# Reading an antibody interface, mutation by mutation

The target is a HEPN domain-containing protein from unclassified Anaerolineae, possibly just one domain of it: MINIEKHVAYWRDTATKDLQFAERLINRDQEIAYGLFFVHLSLEKAIKAHVCKQTKQIPPRIHNLLALAKLGEVGLSQEQRDYCTKMNLYNIEGRYPDMYFPQPSLEKAQEYLATAKEMITWLLNQL

The starting binder is an antibody Fv: VH: QVQLQQSGAELMKPGASVKISCKATGYTFTSYTIAWVKQRPGHGLEWIGEIDPEDGETNYNEKFKGKATFTADTSSNTAYMQLSSLTSEDSAVYYCARIDIRDPDENYWGQGTTLTVSS VL: DIQMTQTTSSLSASLGDRVTISCRASQDRVFMLNWYQQKPDGTVKLLIYYVARLASGVPSRFSGSGSGTDYSLTISNLEQEDIATYFCQQANRLPFTFGGGTKLEIK

Folding the sequences together gives this model.
Amino acid sequence: MINIEKHVAYWRDTATKDLQFAERLINRDQEIAYGLFFVHLSLEKAIKAHVCKQTKQIPPRIHNLLALAKLGEVGLSQEQRDYCTKMNLYNIEGRYPDMYFPQPSLEKAQEYLATAKEMITWLLNQL
Amino acid sequence: QVQLQQSGAELMKPGASVKISCKATGYTFTSYTIAWVKQRPGHGLEWIGEIDPEDGETNYNEKFKGKATFTADTSSNTAYMQLSSLTSEDSAVYYCARIDIRDPDENYWGQGTTLTVSS
Amino acid sequence: DIQMTQTTSSLSASLGDRVTISCRASQDRVFMLNWYQQKPDGTVKLLIYYVARLASGVPSRFSGSGSGTDYSLTISNLEQEDIATYFCQQANRLPFTFGGGTKLEIK
């Protein structure tokens, strides 16, 4: 028997902790790759809280933010969908943040972080 | 309740092959990777690699490429590790584990399978 | 590969003690550093992940800390059930690697 409220709280709480970790990595440590990995992960978990609430099941192992939002019936604006598409780049399925790929500037990473904070606040307030 | 139930102890001769099973219950098998870990006395724990049961994609520790081969059977919710060309260096306890770097809190290990390779 | 080193292979301590187990990484900034407990019967359990985050259901007497190359697991108020071998493990880069383990015994 799955306690849905407990699982929703778990996803919400860990999304919040991962966002705080991402902010530390980007702003304090200037670890852009690891920071953006955790930005994506925090968004994923915030949306998984909606998936858990909507489906009454443990969320599937999906890392695509748009696919998760559809499964959780989260109505995203076009701007939010465009942002999630960009952030899917930092999904490192089977890979790790220090794998080679083009990295944005610190300034751009901070912009992505700020957008994530806004979006996660919006997502969690709807739970 | 998530459980990983491994096959029993194996006694094998050098040069043989062995297949160790890991049956998963209590969750959606295709939703999580299964990792394999080797433990020899005095050598600690070694990550062998992992398999994604959804599509069969594998990641091997380079040290074990050619030694270990992973498969997964979604109809029986069972992951397998085959070890080939056995030597005494392969004598160890082998674990399967459900480990996910994105959600480490959901961490589950099988009970271990003892493999003894002797002449 | 990132090498993980636990130079202390065994420790003895008394019930109620504060115990610290050390782990050193061969590379800087191992943010995905985990601590596992292996009981004498072979049962393996995650205690700490991401250096300092306590896993669900793990008693608050366990804590993790560290930065750079040096990491530690601390057990405050040692209890009988804490008899186990403790492993650090990095998940920053494949292949995942473990420390050699520290066996904790009660005097």

The site spans a helical face bearing F21, L25, Y34, F37, F38 and L41, charged neighbours such as D18, and loops carrying R61, R95 and Y96. Numbering is sequential along each chain. Antibody residues are marked heavy or light, and all others belong to the target.

Every structure and binding effect here comes from computation rather than experiment. Each variant is compared with the reference, the best design so far.

## 1. Light M32Y and A91E

Q: Light M32 in CDR-L1 lies against F37 and F38, while light A91 in CDR-L3 grazes Y96. What do light M32Y and A91E do?

A: Predicted binding is far weaker, and no reliable pose emerges. Crowding by tyrosine or an awkwardly buried glutamate could be responsible.

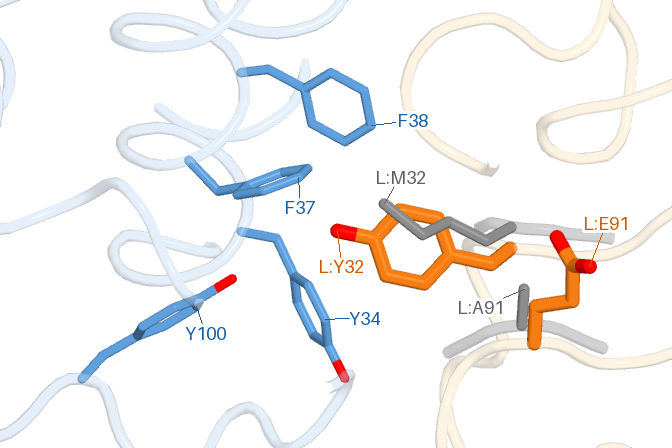
Light M32Y and A91E near Y34, F37 and F38, with old side chains gray, new ones orange and target residues blue. Throughout, dashed lines are the polar contacts of just the one model drawn; only those that persist from model to model count as bonds in the text.

## 2. Heavy R102Y and light L94S

Q: Heavy R102 in CDR-H3 nestles against F37, L41 and H63, hydrogen bonding to N91 and, through its backbone, K45. Light L94 in CDR-L3 rests on Y96. How do heavy R102Y and light L94S fare?

A: They weaken predicted binding. Tyrosine keeps the arginine's contacts and adds hydrogen bonds to the I92 and E93 backbone, but serine lets go of Y96. Lost hydrophobic packing is a plausible cause, though neither mutation is tested alone.

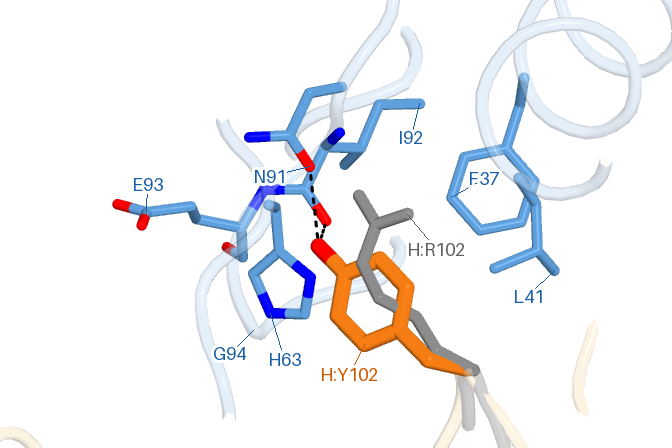
Heavy R102Y among F37, L41, H63 and N91.

## 3. Heavy Y32W and light N92W

Q: Heavy Y32 in CDR-H1 brushes R61, and light N92 in CDR-L3 packs and hydrogen bonds with Y34. What about heavy Y32W with light N92W?

A: Predicted binding is about the same. The heavy tryptophan leans on R61, and the light one covers L25, E31 and Y34. Packing fades elsewhere at Y10 and E31, perhaps offsetting the gains.

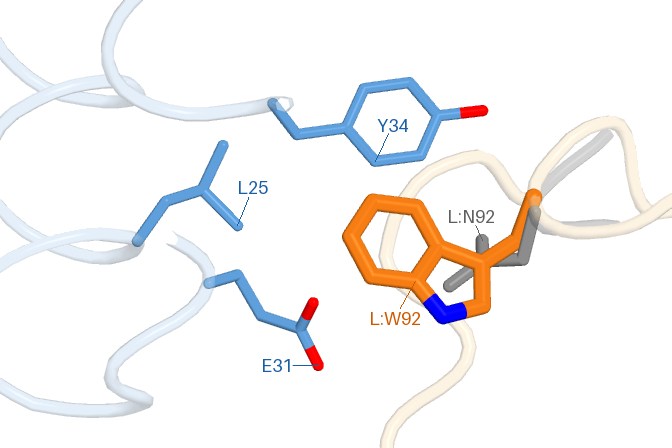
Light N92W beside L25, E31 and Y34, with the old binder laid onto the new pose.

## 4. Heavy S31D and light F31H

Q: The backbone of heavy S31 in CDR-H1 hydrogen bonds to R61. Light F31 in CDR-L1 touches F21, L25, E31 and Y34. What follows from heavy S31D and light F31H?

A: Little changes in predicted binding. Aspartate rests against R61 without forming a salt bridge, and histidine keeps the old ring's partners except F21.

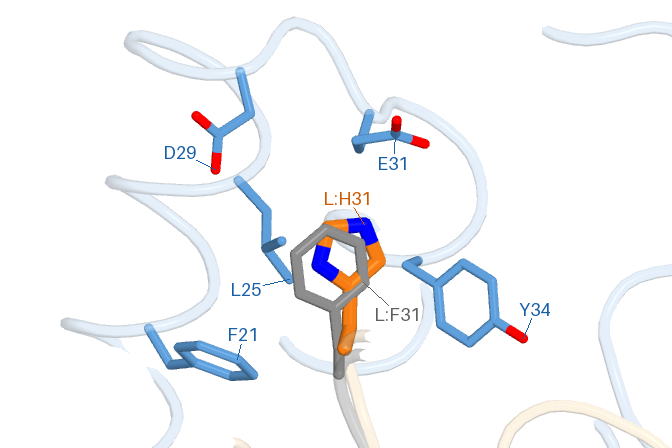
Light F31H near F21, L25, E31 and Y34.

## 5. Heavy I101F and light Y50I

Q: Heavy I101 in CDR-H3 sits against Y96, and light Y50 in CDR-L2 against F38. What happens with heavy I101F and light Y50I?

A: Binding is predicted to be much weaker, with no dependable pose. Both positions stay hydrophobic, so shape may matter: the added ring could crowd Y96, or the removed one could leave F38 uncovered.

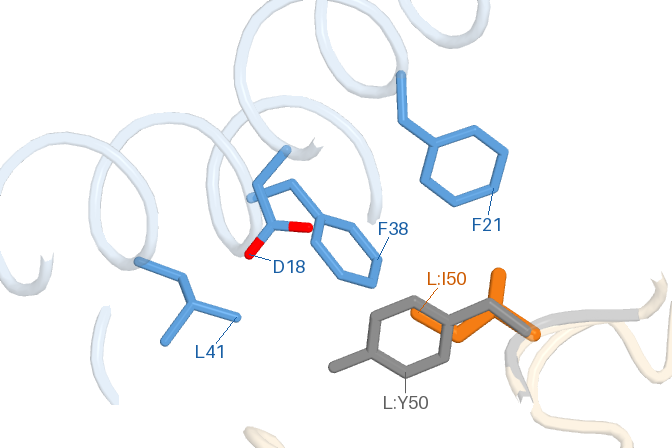
Light Y50I near F21, F38 and L41.

## 6. Light R93N

Q: Light R93 in CDR-L3 forms a salt bridge with D98. What does light R93N change?

A: Predicted binding holds steady. Asparagine only skims Y34 and D98, suggesting that the bridge contributes little, as is common when water competes for charged groups.

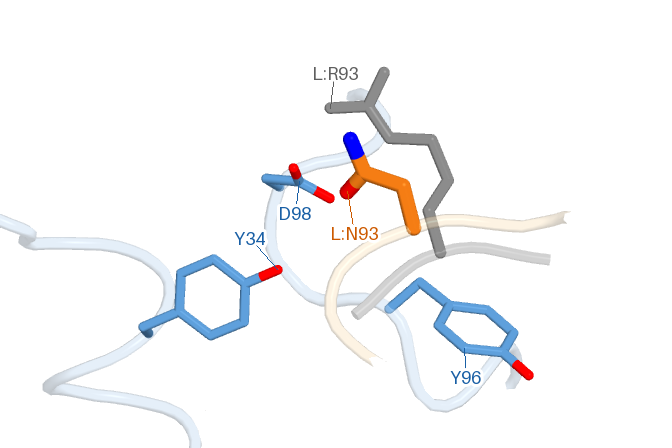
Light R93N near Y34, Y96 and D98.

## 7. Light R53K

Q: Light R53 in CDR-L2 lies along K17 and forms a salt bridge with D18, close to the like charge of K45. How does light R53K compare?

A: Predicted binding is far weaker, and the complex cannot be placed with confidence. Charge is conserved, so arginine's reach and its flat, hydrogen-bonding tip probably matter here.

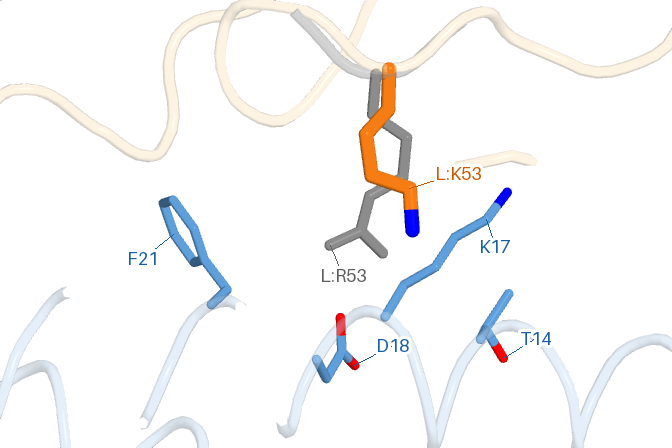
Light R53K near K17 and D18, with the variant laid onto the earlier design's pose.

## 8. Light F31V

Q: Light F31 still spans F21, L25, E31 and Y34. What does light F31V do?

A: Predicted binding is stronger, and this becomes the reference. Valine keeps F21, L25 and Y34 but clears E31, while light R53 no longer sits close to K45. A compact nonpolar group may suit this patch better than phenylalanine or histidine, which both press on the glutamate.

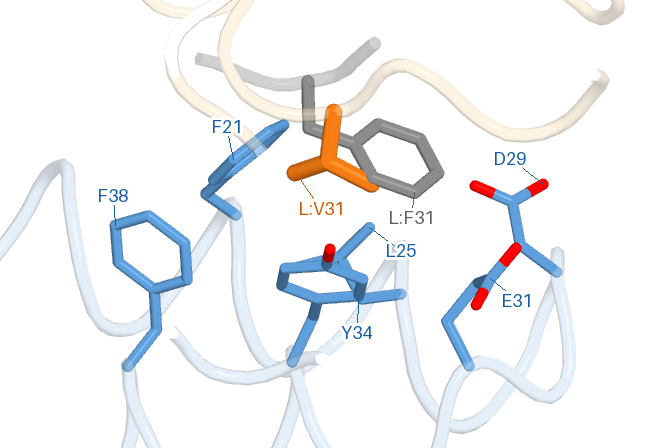
Light F31V among F21, L25, E31 and Y34.

## 9. Heavy S31K

Q: Heavy S31 holds R61 through its backbone. What comes of heavy S31K?

A: There is no real shift in predicted binding. Lysine hydrogen bonds to the I58 backbone instead. Given the earlier aspartate, this position appears fairly indifferent to charge.

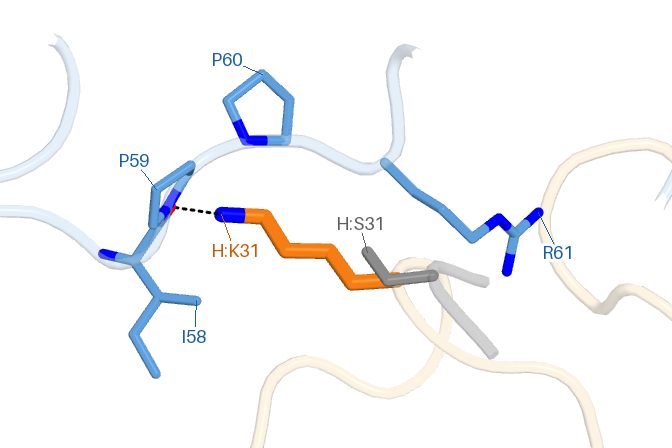
Heavy S31K beside I58, P59, P60 and R61.

## 10. Heavy T33W

Q: Heavy T33 in CDR-H1 only just reaches R61. What is the effect of heavy T33W?

A: Much weaker binding is predicted. Tryptophan merely grazes R61 and R95, and heavy D105 loses its packing with Y10. A bulky, uncharged ring seems poorly matched to these arginines.

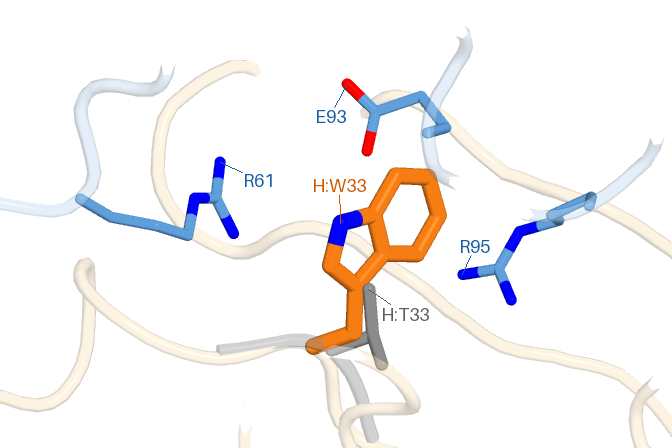
Heavy T33W near R61, E93 and R95.

## 11. Heavy S31N and I99T

Q: Heavy S31 has its backbone bond to R61, while heavy I99 in CDR-H3 makes no lasting target contact. How do heavy S31N and I99T fare?

A: Together they strengthen predicted binding, and both enter the reference. Asparagine brushes I58 and R61, and threonine stays off the target. Heavy D105 leaves Y10, and light R93 loses its bridge to D98. These contacts do not explain the gain, and neither mutation can be singled out.

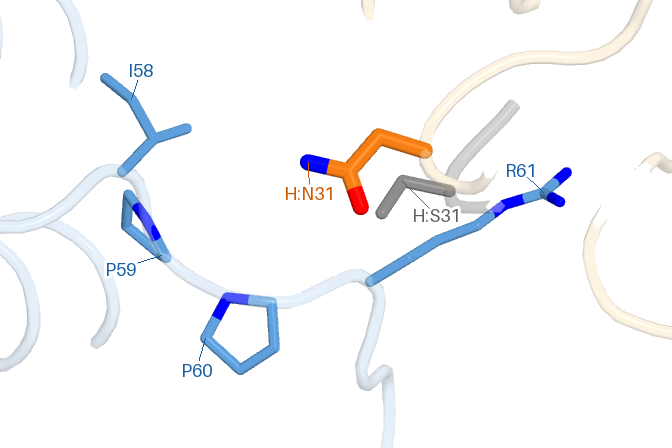
Heavy S31N beside I58, P59, P60 and R61.

## 12. Heavy R102P and light V31F

Q: Heavy R102 retains its contacts around F37, L41, K45, H63 and N91, and now also forms a salt bridge with E93. Light V31 touches F21, L25 and Y34. What about heavy R102P with light V31F?

A: Predicted binding becomes far weaker, leaving no trustworthy pose. The starting design accommodates the phenylalanine, so proline is the likelier main cause. It removes a long side chain and constrains the loop's backbone.

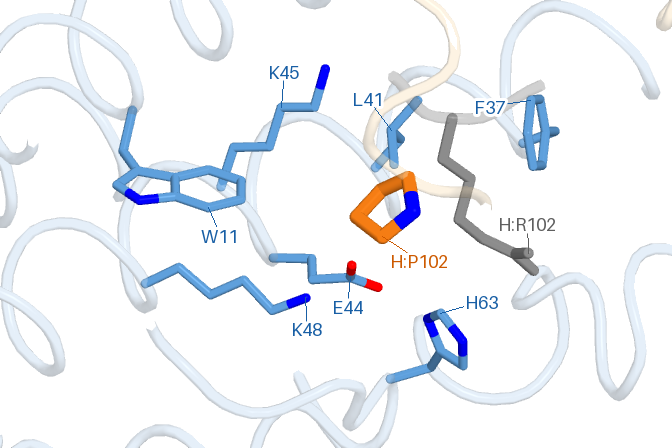
Heavy R102P near F37, L41, K45 and H63.

## 13. Light R29K

Q: Light R29 in CDR-L1 makes a salt bridge with E31. What does light R29K do?

A: Predicted binding stays roughly level. Lysine trades the bridge for a hydrogen bond to the backbone of target D29. This spot seems less particular about arginine than light position 53.

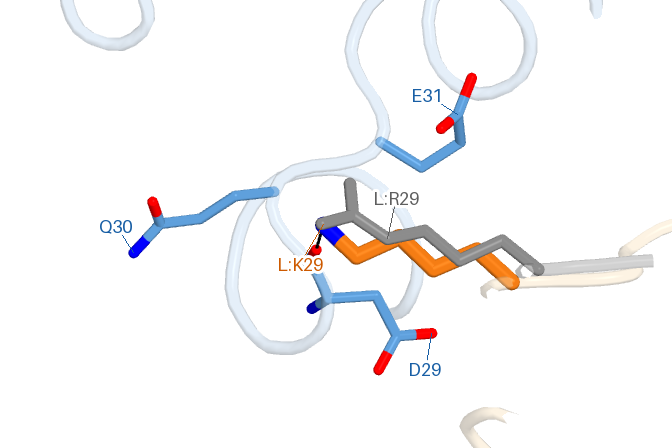
Light R29K near target D29, Q30 and E31.

## 14. Light V51I and A91V

Q: Light V51 in CDR-L2 has no consistent target contact, and light A91 now skims Y34. What follows from light V51I and A91V?

A: The pair leaves predicted binding essentially unchanged. Isoleucine grazes R24 and valine makes no stable contact, so the added bulk apparently finds little to hold.

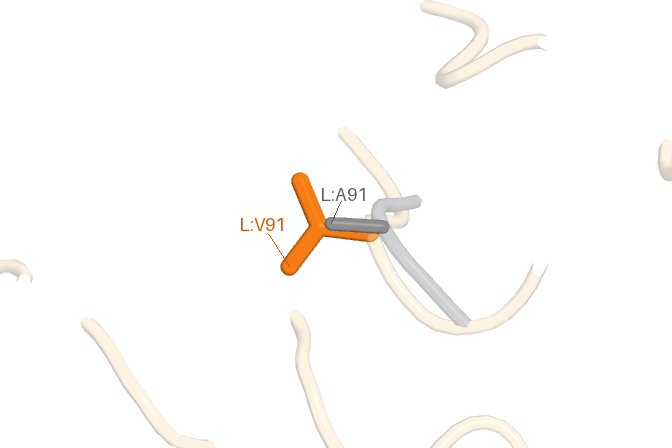
Light A91V, with no target residue close enough to be drawn.

## 15. Heavy T33D and light V51I

Q: Heavy T33 still brushes R61, and light V51 stays clear of the target. What happens with heavy T33D and light V51I?

A: Stronger binding is predicted, and the reference takes both mutations. Aspartate forms salt bridges with R61 and R95, isoleucine makes no lasting contact, and light R29 gains a bridge to target D29. A small acid, unlike tryptophan, complements the arginines. That is the likely explanation, although the aspartate is never tested alone.

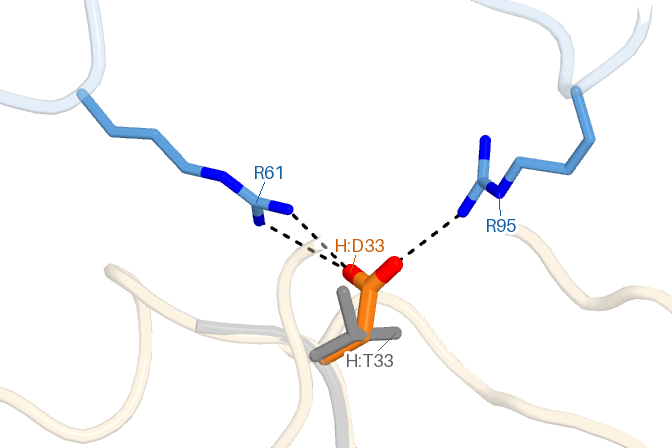
Heavy T33D beside R61 and R95.

## 16. Light L94F

Q: Light L94 now rests on both R95 and Y96. How does light L94F compare?

A: Predicted binding is similar. Phenylalanine keeps R95 but loses Y96, so the larger hydrophobic group seems tolerated without adding anything.

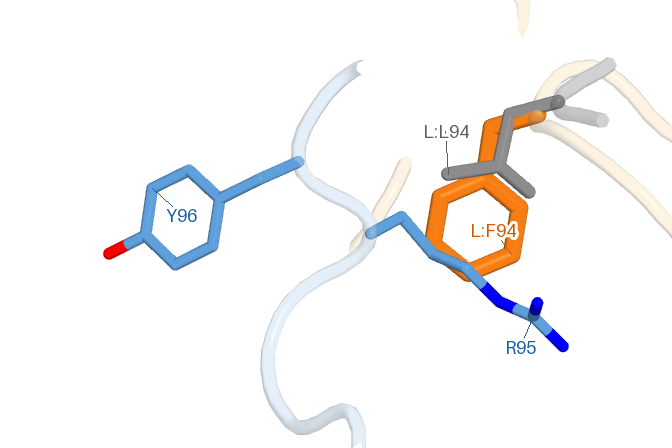
Light L94F beside R95 and Y96.

## 17. Light P95Y

Q: Light P95 in CDR-L3 has no persistent contact with the target. What does light P95Y do?

A: Predicted binding is weaker. Tyrosine packs against target R95, and some contacts appear elsewhere. However, heavy E50 loses its salt bridge to R95, light R29 its bridge to D29, and light N92 its backbone bond to Y34. The proline may hold the loop in a useful shape.

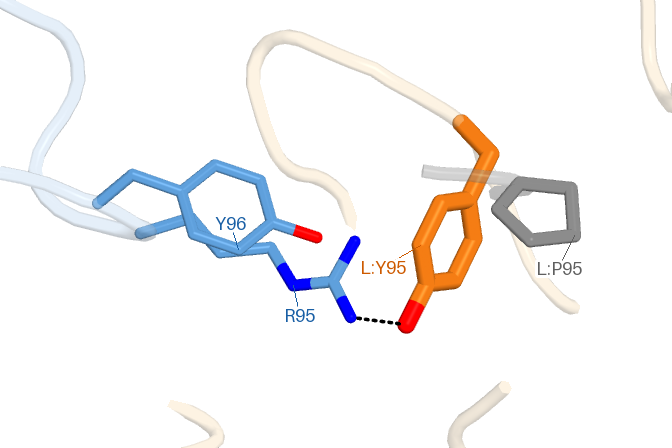
Light P95Y near target R95 and Y96.

## What this target wants

The best design is variant 15, carrying heavy S31N, T33D and I99T with light F31V and V51I. Its predicted binding is far stronger than the starting design's, and its interface is modelled with confidence.

Its sequences are: VH: QVQLQQSGAELMKPGASVKISCKATGYTFTNYDIAWVKQRPGHGLEWIGEIDPEDGETNYNEKFKGKATFTADTSSNTAYMQLSSLTSEDSAVYYCARTDIRDPDENYWGQGTTLTVSS VL: DIQMTQTTSSLSASLGDRVTISCRASQDRVVMLNWYQQKPDGTVKLLIYYIARLASGVPSRFSGSGSGTDYSLTISNLEQEDIATYFCQQANRLPFTFGGGTKLEIK

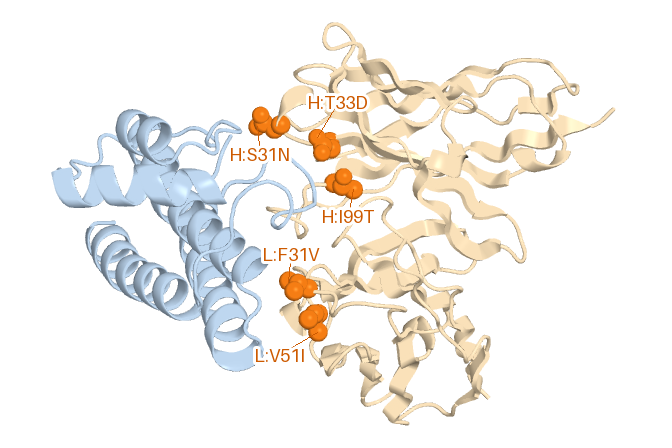
The final complex, with the target pale blue, the binder pale orange and side chains that differ from the start as orange spheres.

The predictions favor acids facing the target's arginines: heavy D33 pairs with R61 and R95, heavy E50 with R95, and heavy D52 with R61. On the helical face, they favor compact nonpolar light V31 against F21, L25 and Y34, with light M32 and Y50 covering F38 and its neighbours.

They also favor arginine specifically at light 53, beside K17 and D18, and a large side chain such as heavy R102 against F37, L41 and H63. Heavy D103 holds Y10, light N92 holds Y34, and light 94 appears to suit a hydrophobic residue near R95 and Y96. Heavy 31 and light 29 and 93 look more forgiving.

The predictions argue against tryptophan at heavy 33, lysine at light 53 and tyrosine in place of light P95. Heavy R102P and I101F and light M32Y, A91E, Y50I and L94S also look risky, as does heavy R102Y, though each appears only alongside another mutation.